# Questions for a Helical Binder on Hsp15

What does this patch of the ribosome-associated heat shock protein Hsp15 (HslR), from Maricaulaceae, offer a binder? The binder covers a mixed surface: positively charged arginines and lysines in loops and a helix, beside apolar side chains and exposed strand backbone.

Target sequence: MSDDAKDNAGVRIDIWLFRARFAKSRAVAAERIASGRIRLERQGQINPVRKPAQTVQPGDFLTLPLKSGPLRIEICALGTRRGPAAEAMALYRVVDIAGP

Starting binder sequence: EKSVEELVEEAKKLLIEQIEKVKNGEPVEEAATLKFAFDVIDNVFEEFDNGPDEEDDKYIAYRAQLNYLIQKFMDLLAARRAAQ

This is the structural model for those sequences.
């Protein structure tokens, strides 16, 4: 059983991005995280995420820096695996997209 | 044979039109709209999975745009039905 199968109130952000299909692999997820441009909002506090081992949990908001502009999502579930598209979309909801 | 980009734009246009019908109290094509939008989302996921990494942001944005419009459409429609 992998560590990503245990729910200790959260899951590593690199695993979560992979499950939610924001990254095609954990290596790609780690590269995006290492750029330091992802923001994590928890209980009103917004901080950059630099480590792939940083945990996320339901109720967190992530801001992903897309080329088209920031994408803000709310984490709704941690998941258990990288499933099909419908399963991945159920892990989050889109709060805000694009902007300036 | 339409590109995924063309399908995304068609789905966005359709969703925006249906959202306006909800706001105006007009009849909507709920089932057909959602089926088309989710079929397009499936195509976007396939292009994301099979495409080069440098295009990842484009496909992530496409599905987020569609997801946001679907969510808005369903929320507005549910609110309208609850008010009746």
């Amino acid at each position: 059983m992998s560590d990503d199968a245990k729910d200790n109130a959260g899951v590593r952000i690199d695993i979560w991005l992979f499950r939610a299909r924001f990254a095609k692999s954990r290596a790609v997820a780690a590269e995006r995280i290492a750029s330091g441009r992802i923001r994590l909002e928890r209980q009103g506090q917004i901080n950059p995420v630099r480590k792939p081992a940083q945990t996320v949990q339901p109720g967190d908001f992530l801001t992903l820096p897309l080329k088209s502009g920031p994408l803000r999502i709310e984490i709704c579930a941690l998941g258990t695996r990288r499933g099909p598209a419908a399963e991945a979309m159920a892990l989050y909801r889109v709060v805000d997209i694009a902007g300036p | 044979e339409k590109s995924v980009e063309e399908l995304v734009e068609e789905a966005k246009k359709l969703l925006i039109e249906q959202i306006e019908k909800v706001k105006n109290g007009e009849p909507v094509e709920e089932a057909a709209t959602l089926k088309f939008a989710f079929d397009v989302i499936d195509n976007v996921f396939e292009e994301f999975d099979n495409g080069p990494d440098e295009e990842d942001d484009k496909y992530i944005a496409y599905r987020a745009q569609l997801n946001y419009l679907i969510q808005k459409f369903m929320d507005l429609l549910a609110a309208r039905r609850a008010a009746q």

The 84-residue binder uses two helices. On its second helix, Ile41, Phe45 and Phe48 lie against target residues such as Arg21, Ala85 and Met89, and Asp49 pairs with target Arg21 and Arg82. On its third, Asp53 and Asp56 pair with target Lys24, Asp57 pairs with target Arg32, Ile60 meets target Phe22 and Leu66, and Asn67 and Tyr68 reach target Val94.

Every structure and effect below is computed, resting on how a structure prediction model rates the interface; nothing is measured. Each variant is compared with the parent sequence, the best design so far, and replaces it only when predicted to be better.

## 1. What do p.Asp53Thr + p.Ile60Tyr change on the third helix?

In the parent sequence, Asp53 forms a salt bridge with target Lys24, and Ile60 sits against target Phe22 and Leu66. The predicted effect of the pair is strongly negative. Thr53 only grazes Lys24 and Arg32, while Tyr60 keeps both apolar neighbors and adds Arg32. Tyrosine may simply be too bulky for the space isoleucine fills.

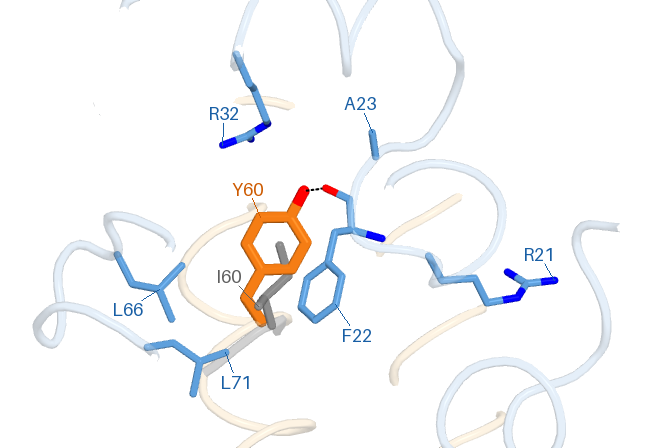
Close-up of p.Ile60Tyr, with the old side chain gray, the new one orange, and target residues including Phe22, Arg32 and Leu66 blue. Only one of the repeated predictions is pictured each time, with dashes for its possible hydrogen bonds; the discussion ignores those that don't recur across predictions.

## 2. Can the third helix take p.Glu54Lys + p.Ala61Val?

Glu54 hydrogen-bonds through its backbone to target Lys67, and Ala61 makes marginal contact with target Leu66, Ser68 and Ile97. With both mutations, the modelled interface deteriorates. Val61 rests more firmly on Leu66 and Ser68, but Lys54 has no steady contact. A likely reason is that lysine brings positive charge near the target's own Lys67.

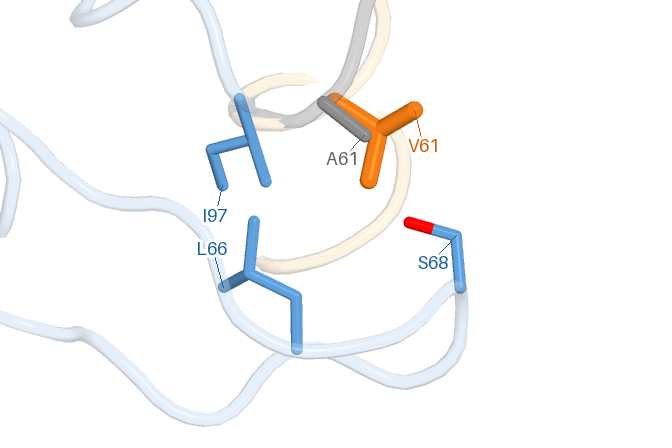
Close-up of p.Ala61Val beside target Leu66, Ser68 and Ile97.

## 3. What if polarity is swapped at two edges, with p.Phe38Gln + p.Gln65Leu?

Phe38, on the second helix, lightly touches target Met89; Gln65, on the third, lightly touches target Ile97. The predicted effect is neutral, so the parent sequence stays. Gln38 loses its slight contact while Leu65 settles against Ile97. An apolar contact gained at one edge may offset one lost at the other.

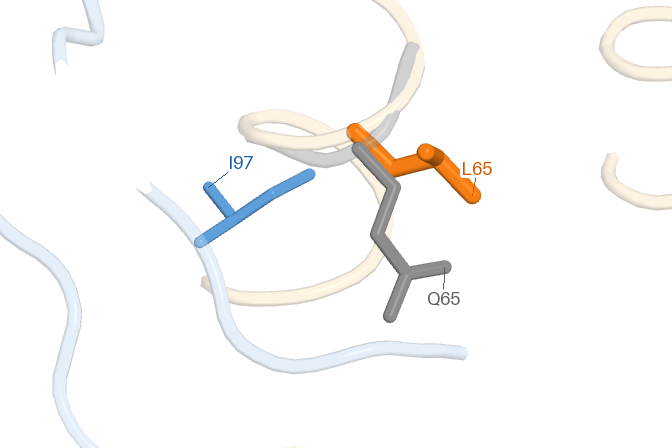
Close-up of p.Gln65Leu beside target Ile97.

## 4. How much do two acidic residues matter in p.Asp42Asn + p.Asp53Ala?

Asp42, on the second helix, skims target Ala85, and Asp53, on the third, pairs with target Lys24. This variant is expected to bind about as well as the parent sequence, which is retained. Asn42 behaves much like Asp42, and Ala53 only brushes Lys24. Perhaps nearby Asp56, which also pairs with Lys24, covers for the missing charge.

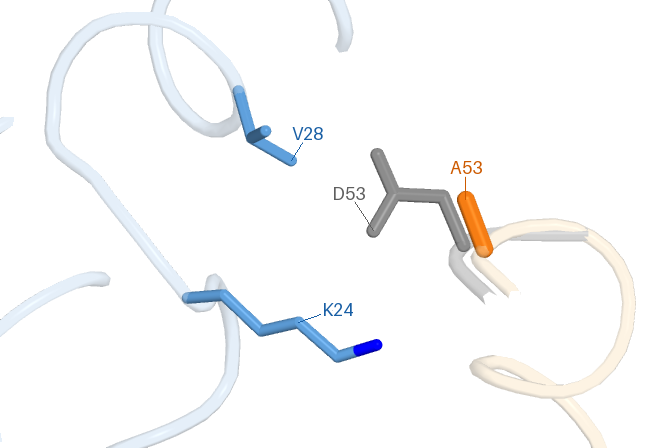
Close-up of p.Asp53Ala beside target Lys24 and Val28.

## 5. Is a slightly smaller side chain enough in p.Ile60Val + p.Gln65Asp?

Both residues are on the third helix: Ile60 against target Phe22 and Leu66, Gln65 at the margin near target Ile97. The variant is expected to be a much weaker binder. Yet Val60 still meets Phe22 and Leu66, and Asp65 still grazes Ile97, so the contacts do not explain the size of the drop. Valine may fill the space less completely.

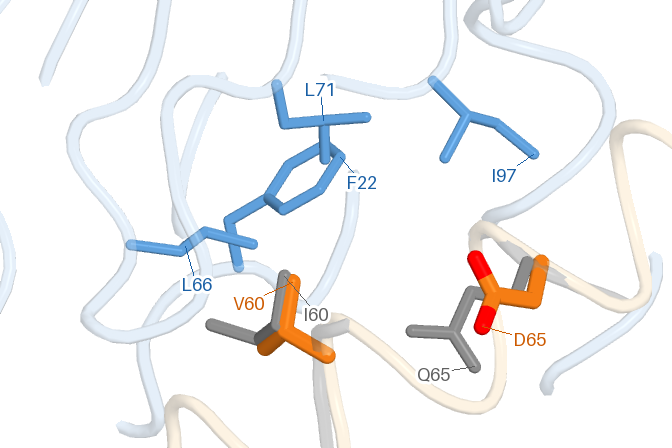
Close-up of p.Ile60Val + p.Gln65Asp, with target Phe22, Leu66, Leu71 and Ile97.

## 6. Does a flexible side chain work in p.Glu54Arg + p.Ile60Met?

Here again are Glu54, whose backbone bonds to target Lys67, and Ile60, which covers target Phe22 and Leu66. The modelled interface deteriorates. Met60 retains both apolar contacts, and the binder's Asn67 gains a hydrogen bond to target Tyr92, but Arg54 finds no steady partner. As with lysine at this position, added positive charge near Lys67 is a plausible cause.

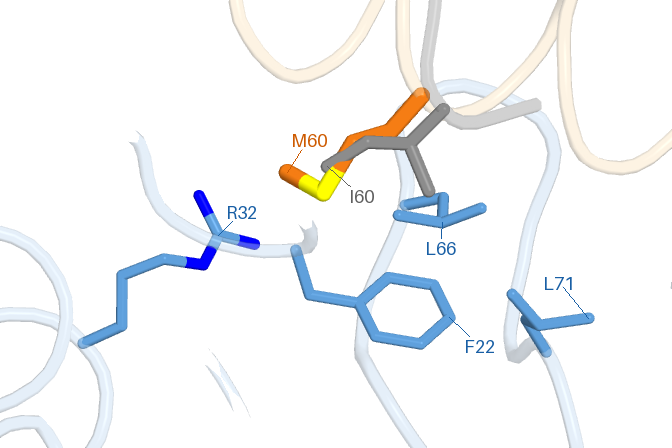
Close-up of p.Ile60Met near target Phe22, Arg32, Leu66 and Leu71.

## 7. Can leucine stand in for phenylalanine in p.Phe38Leu + p.Phe48Leu?

On the second helix, Phe38 is a light neighbor of target Met89, whereas Phe48 lies across target Arg21, Ala23 and Lys24 and bonds to Lys24 through its backbone. The predicted effect is strongly negative. Leu38 still grazes Met89; Leu48 keeps the backbone bond but loses the side-chain contacts. Leucine, being aliphatic, may be a poorer neighbor for the charged residues here.

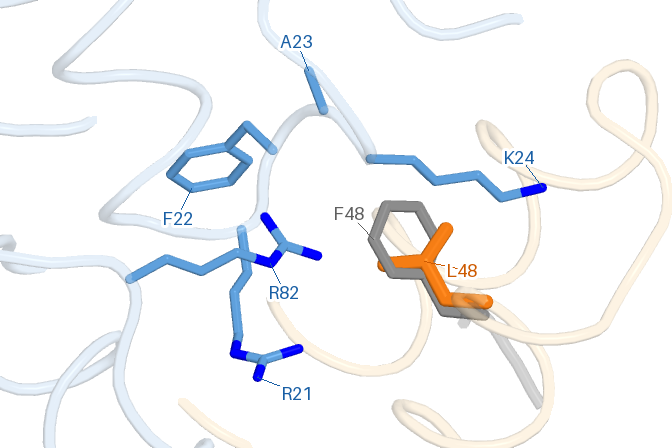
Close-up of p.Phe48Leu with target Arg21, Phe22, Ala23, Lys24 and Arg82.

## 8. What follows when two charges go at once, in p.Asp53Asn + p.Asp56Thr?

Both aspartates, at the start of the third helix, form salt bridges with target Lys24. Without them, the variant is expected to be a weaker binder. Asn53 grazes Lys24 and Val28, and Thr56 grazes Lys24 and Arg32. The simplest inference is that Lys24 is left without an acidic partner.

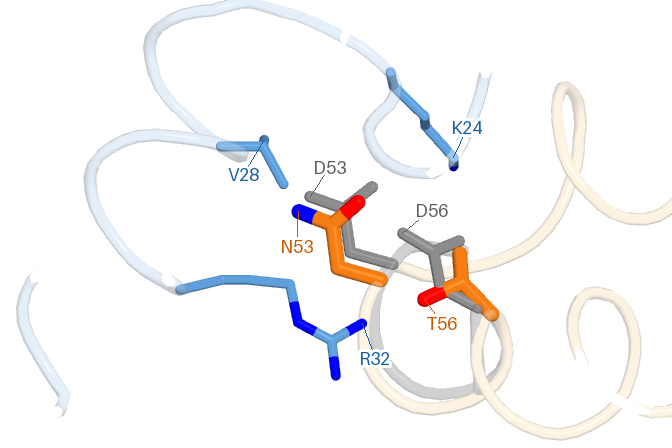
Close-up of p.Asp53Asn + p.Asp56Thr near target Lys24, Val28 and Arg32.

## 9. How does the patch respond to p.Asp49Ile + p.Tyr68Phe?

Asp49, on the second helix, pairs with target Arg21 and Arg82; Tyr68, on the third, lies against target Val94. The predicted effect is negative. Phe68 still covers Val94, but Ile49 only skims Arg21 and Lys24, and the binder's Phe48 and Arg63 each lose a contact. An apolar side chain among positive charges is probably poorly matched.

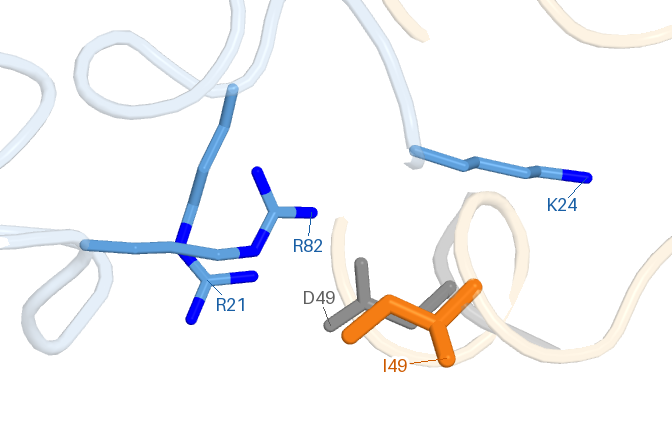
Close-up of p.Asp49Ile with target Arg21, Lys24 and Arg82.

## 10. Does a larger aromatic help in p.Phe48Trp + p.Asp56Asn?

Phe48 spans target Arg21, Ala23 and Lys24, and Asp56 pairs with that same Lys24. The modelled interface deteriorates. Trp48 keeps these neighbors and adds Phe22, but Asn56 merely grazes Lys24, and the binder's Asp49 no longer pairs with Arg82. Loss of the negative charge at position 56 may outweigh the wider aromatic contact.

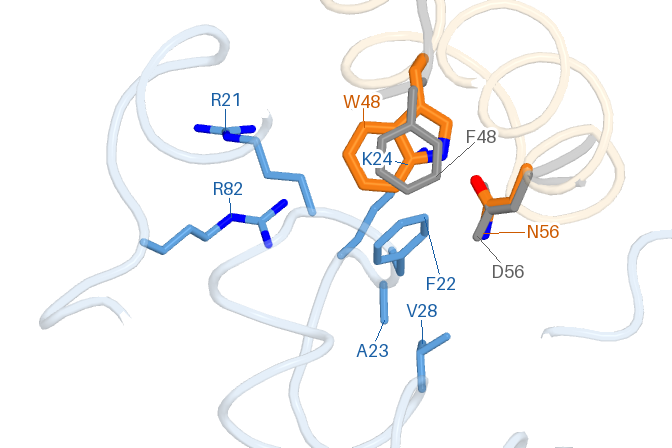
Close-up of p.Phe48Trp + p.Asp56Asn, with target Arg21, Phe22, Ala23 and Lys24 among the residues drawn.

## 11. What if the third helix gives up polar groups in p.Arg63Ser + p.Asn67Leu?

Arg63 is busy: its side chain hydrogen-bonds to the backbone of target Ala20 and Arg21 and to Tyr92, and lies against Arg21 and Phe22. Asn67 sits on target Met89 and Val94. The predicted effect is positive, so both mutations join the parent sequence. Ser63 makes no steady contact, Leu67 covers Met89 and Tyr92, and the binder's Phe38 and Ile41 gain contacts around Ala85. Removing arginine may ease repulsion from target Arg21, though the pair does not show which mutation helps.

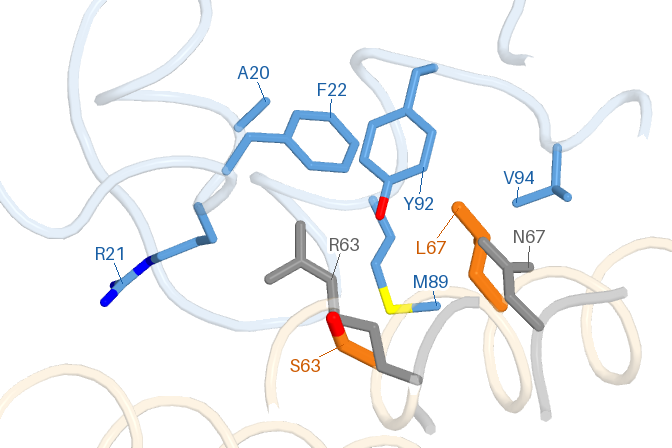
Close-up of p.Arg63Ser + p.Asn67Leu near target Ala20, Arg21, Phe22, Met89, Tyr92 and Val94.

## 12. Is p.Phe48Val + p.Asp49Glu a conservative change?

In the new parent sequence, Phe48 touches target Arg21, Phe22, Ala23 and Lys24, and neighboring Asp49 pairs with target Arg21 and Arg82. The variant is expected to be a weaker binder. Glu49 preserves both salt bridges; Val48 retains only Lys24, including the backbone bond. That points, tentatively, to the small aliphatic side chain at position 48.

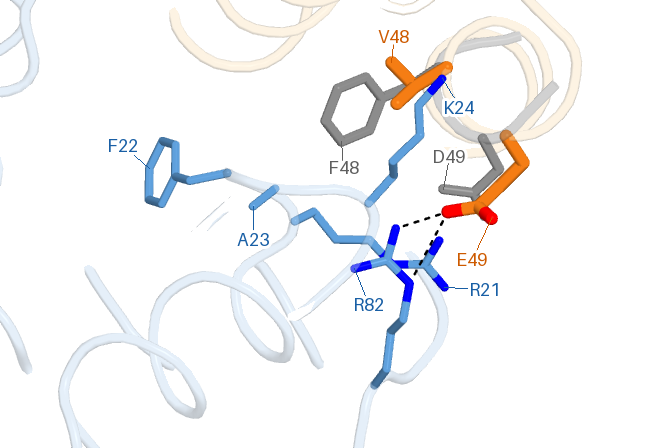
Close-up of p.Phe48Val + p.Asp49Glu with target Arg21, Phe22, Ala23, Lys24 and Arg82.

## 13. Can bulk move from one helix to the other with p.Phe45Trp + p.Ile60Ala?

Phe45, on the second helix, contacts target Arg21, Ala85 and Ala88, while Ile60, on the third, covers target Phe22 and Leu66. The modelled interface deteriorates sharply. Trp45 adds Pro84 to its neighbors, but Ala60 keeps only Phe22. Alanine is probably too small to fill isoleucine's place.

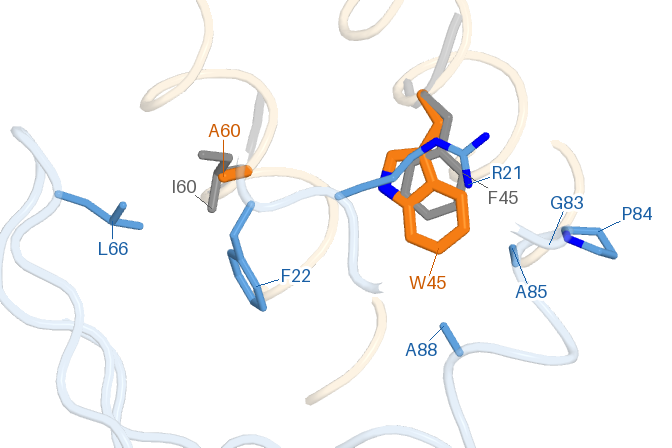
Close-up of p.Phe45Trp + p.Ile60Ala, with target Phe22, Leu66, Pro84, Ala85 and Ala88 among the residues drawn.

## 14. How do two apolar replacements fare in p.Ile60Phe + p.Leu67Val?

Ile60 meets target Phe22 and Leu66, and Leu67, inherited from the eleventh variant, meets target Met89 and Tyr92. The predicted effect is strongly negative. Phe60 adds contact with Arg32, and Val67 adds Val94, yet the binder's Phe48 leaves Arg21 and Glu54 loses its backbone bond to Lys67. Phenylalanine's bulk at position 60 may disturb its surroundings.

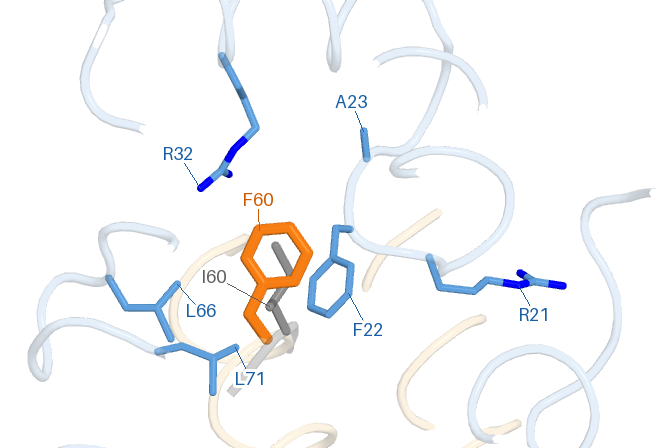
Close-up of p.Ile60Phe near target Arg21, Phe22, Ala23, Arg32, Leu66 and Leu71.

## 15. Are both aromatics needed, or will p.Phe45Ala + p.Phe48Gln do?

On the second helix, Phe45 contacts target Arg21, Ala85 and Ala88, and Phe48 covers target Arg21 through Lys24. The predicted effect is neutral, and the parent sequence stands. Ala45 merely skims Arg21 and Ala85; Gln48 holds on to Lys24. Several nearby contacts with Ala85 vanish too, so the contacts do not explain the result, although polar glutamine may suit the charged surroundings.

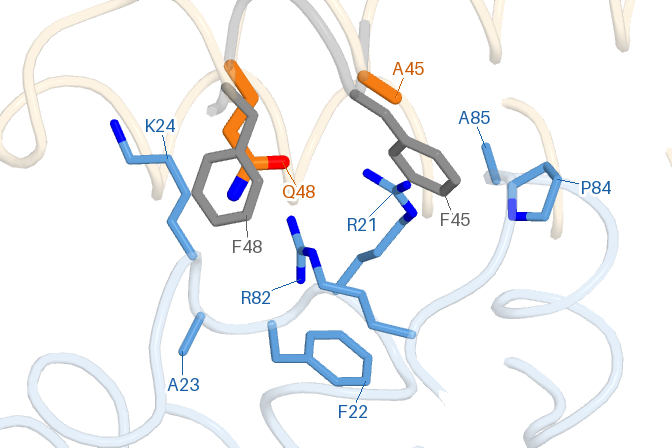
Close-up of p.Phe45Ala + p.Phe48Gln, with target Arg21, Lys24 and Ala85 among the residues drawn.

## 16. What does p.Asp49Gly + p.Leu66Arg cost or gain?

Asp49 pairs with target Arg21 and Arg82, whereas Leu66, on the third helix, has no steady target contact. The variant is expected to match the parent sequence, which remains in place. Gly49 and Arg66 both lack steady contacts, while the binder's Phe45 reaches Pro84 and Gln65 reaches Ile97. These small gains may compensate for the lost salt bridges.

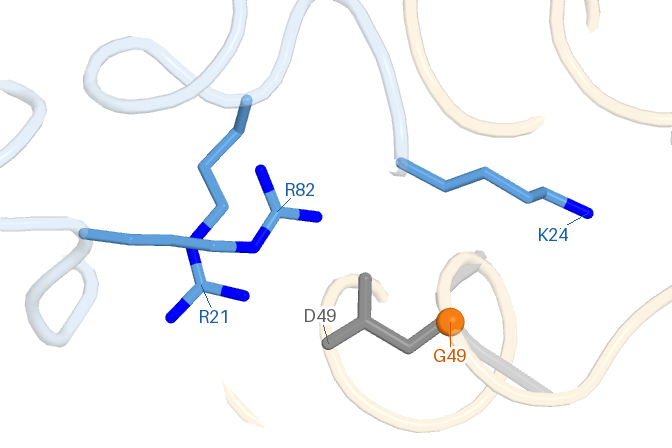
Close-up of p.Asp49Gly near target Arg21, Lys24 and Arg82.

## 17. What happens with p.Ala61Leu + p.Leu67Asn?

Ala61 grazes target Leu66, Ser68 and Ile97, and Leu67 lies on target Met89 and Tyr92. The modelled interface improves, and both mutations are carried forward. Leu61 now rests on Leu66 and Ile97. Asn67 touches Met89, Tyr92 and Val94, and its side chain hydrogen-bonds to the backbone of all three. Asparagine can form such bonds where leucine cannot, a plausible reason, but the two mutations are not separated.

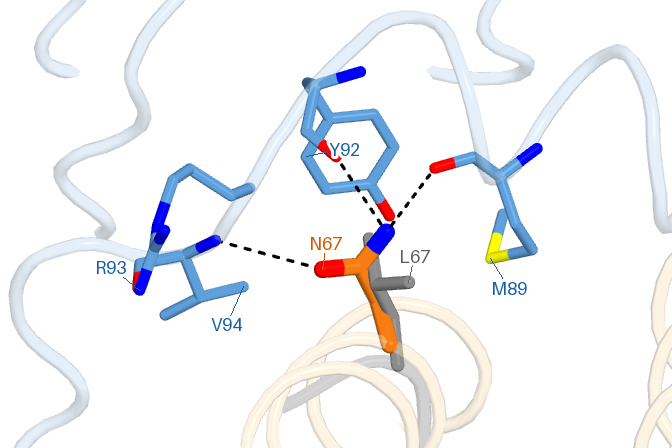
Close-up of p.Leu67Asn with target Met89, Tyr92, Arg93 and Val94.

## 18. Can polar side chains serve in p.Phe45Asn + p.Gln71His?

Phe45 contacts target Arg21, Ala85, Ala88 and Met89; Gln71, on the third helix, contacts target Arg93. The predicted effect is neutral, so neither mutation is kept. Asn45 retains only Arg21, while the side chain of His71 hydrogen-bonds to the backbone of Met89 and Tyr92. The new polar bonds may balance the lost apolar contact.

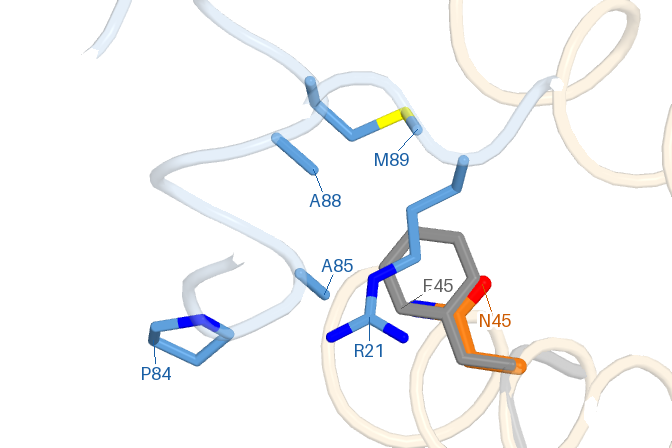
Close-up of p.Phe45Asn with target Arg21, Pro84, Ala85, Ala88 and Met89.

## 19. Are the outer charges needed, given p.Asp53Ser + p.Asp75Ser?

At opposite ends of the third helix, Asp53 pairs with target Lys24 and Asp75 with target Arg93. The variant is expected to bind about as well as the parent sequence, which is left unchanged. Ser53 grazes Lys24 and Ser75 touches nothing steadily, but the binder's Asp49 regains its salt bridge with Arg21. That regained pairing may make up for the lost ones.

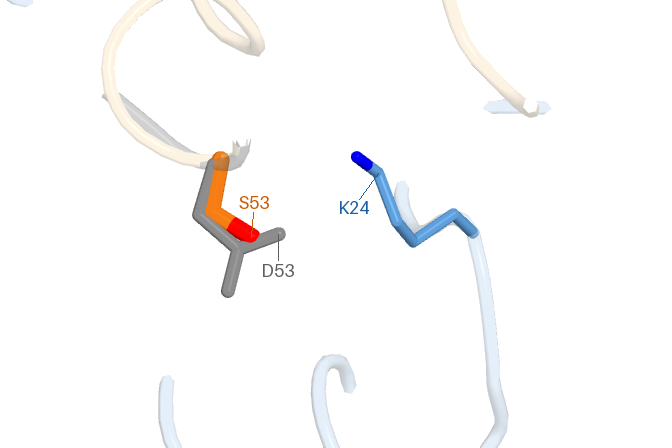
Close-up of p.Asp53Ser beside target Lys24.

## Which design comes out best?

It is the seventeenth variant, predicted to be far better than the start. It differs there by p.Ala61Leu + p.Arg63Ser; position 67 has returned to asparagine.

Final binder sequence: EKSVEELVEEAKKLLIEQIEKVKNGEPVEEAATLKFAFDVIDNVFEEFDNGPDEEDDKYILYSAQLNYLIQKFMDLLAARRAAQ

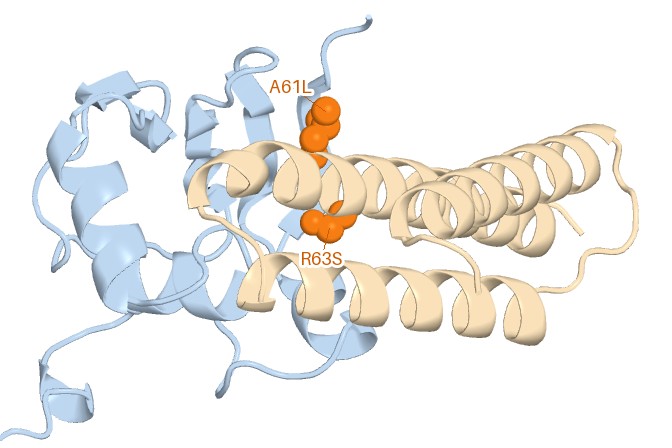
The whole final complex, with the target pale blue, the binder pale orange, and the side chains that differ from the start as orange spheres.

## What does this target want from a binder?

The predictions favor isoleucine at position 60, against target Phe22 and Leu66. Every variant replacing it does worse, whether the side chain is smaller, larger or more flexible, though always alongside a second mutation. Leucine at 61 and asparagine at 67 suit the final design, one adding apolar contact and the other bonding to strand backbone.

Around target Lys24, acidic residues are favored, with Asp56 looking more important than Asp53, which tolerates alanine or serine. Positive charge at position 54 is best avoided, and losing Arg63 accompanies a gain. At 49, glycine is tolerated, but isoleucine appears in a weaker variant.

Phenylalanine at 48 is a sound default: leucine, valine and tryptophan all appear in weaker variants, yet glutamine passes. Position 45 looks permissive, since alanine and asparagine are neutral. Because mutations come in pairs, these remain leads to test singly, and then at the bench.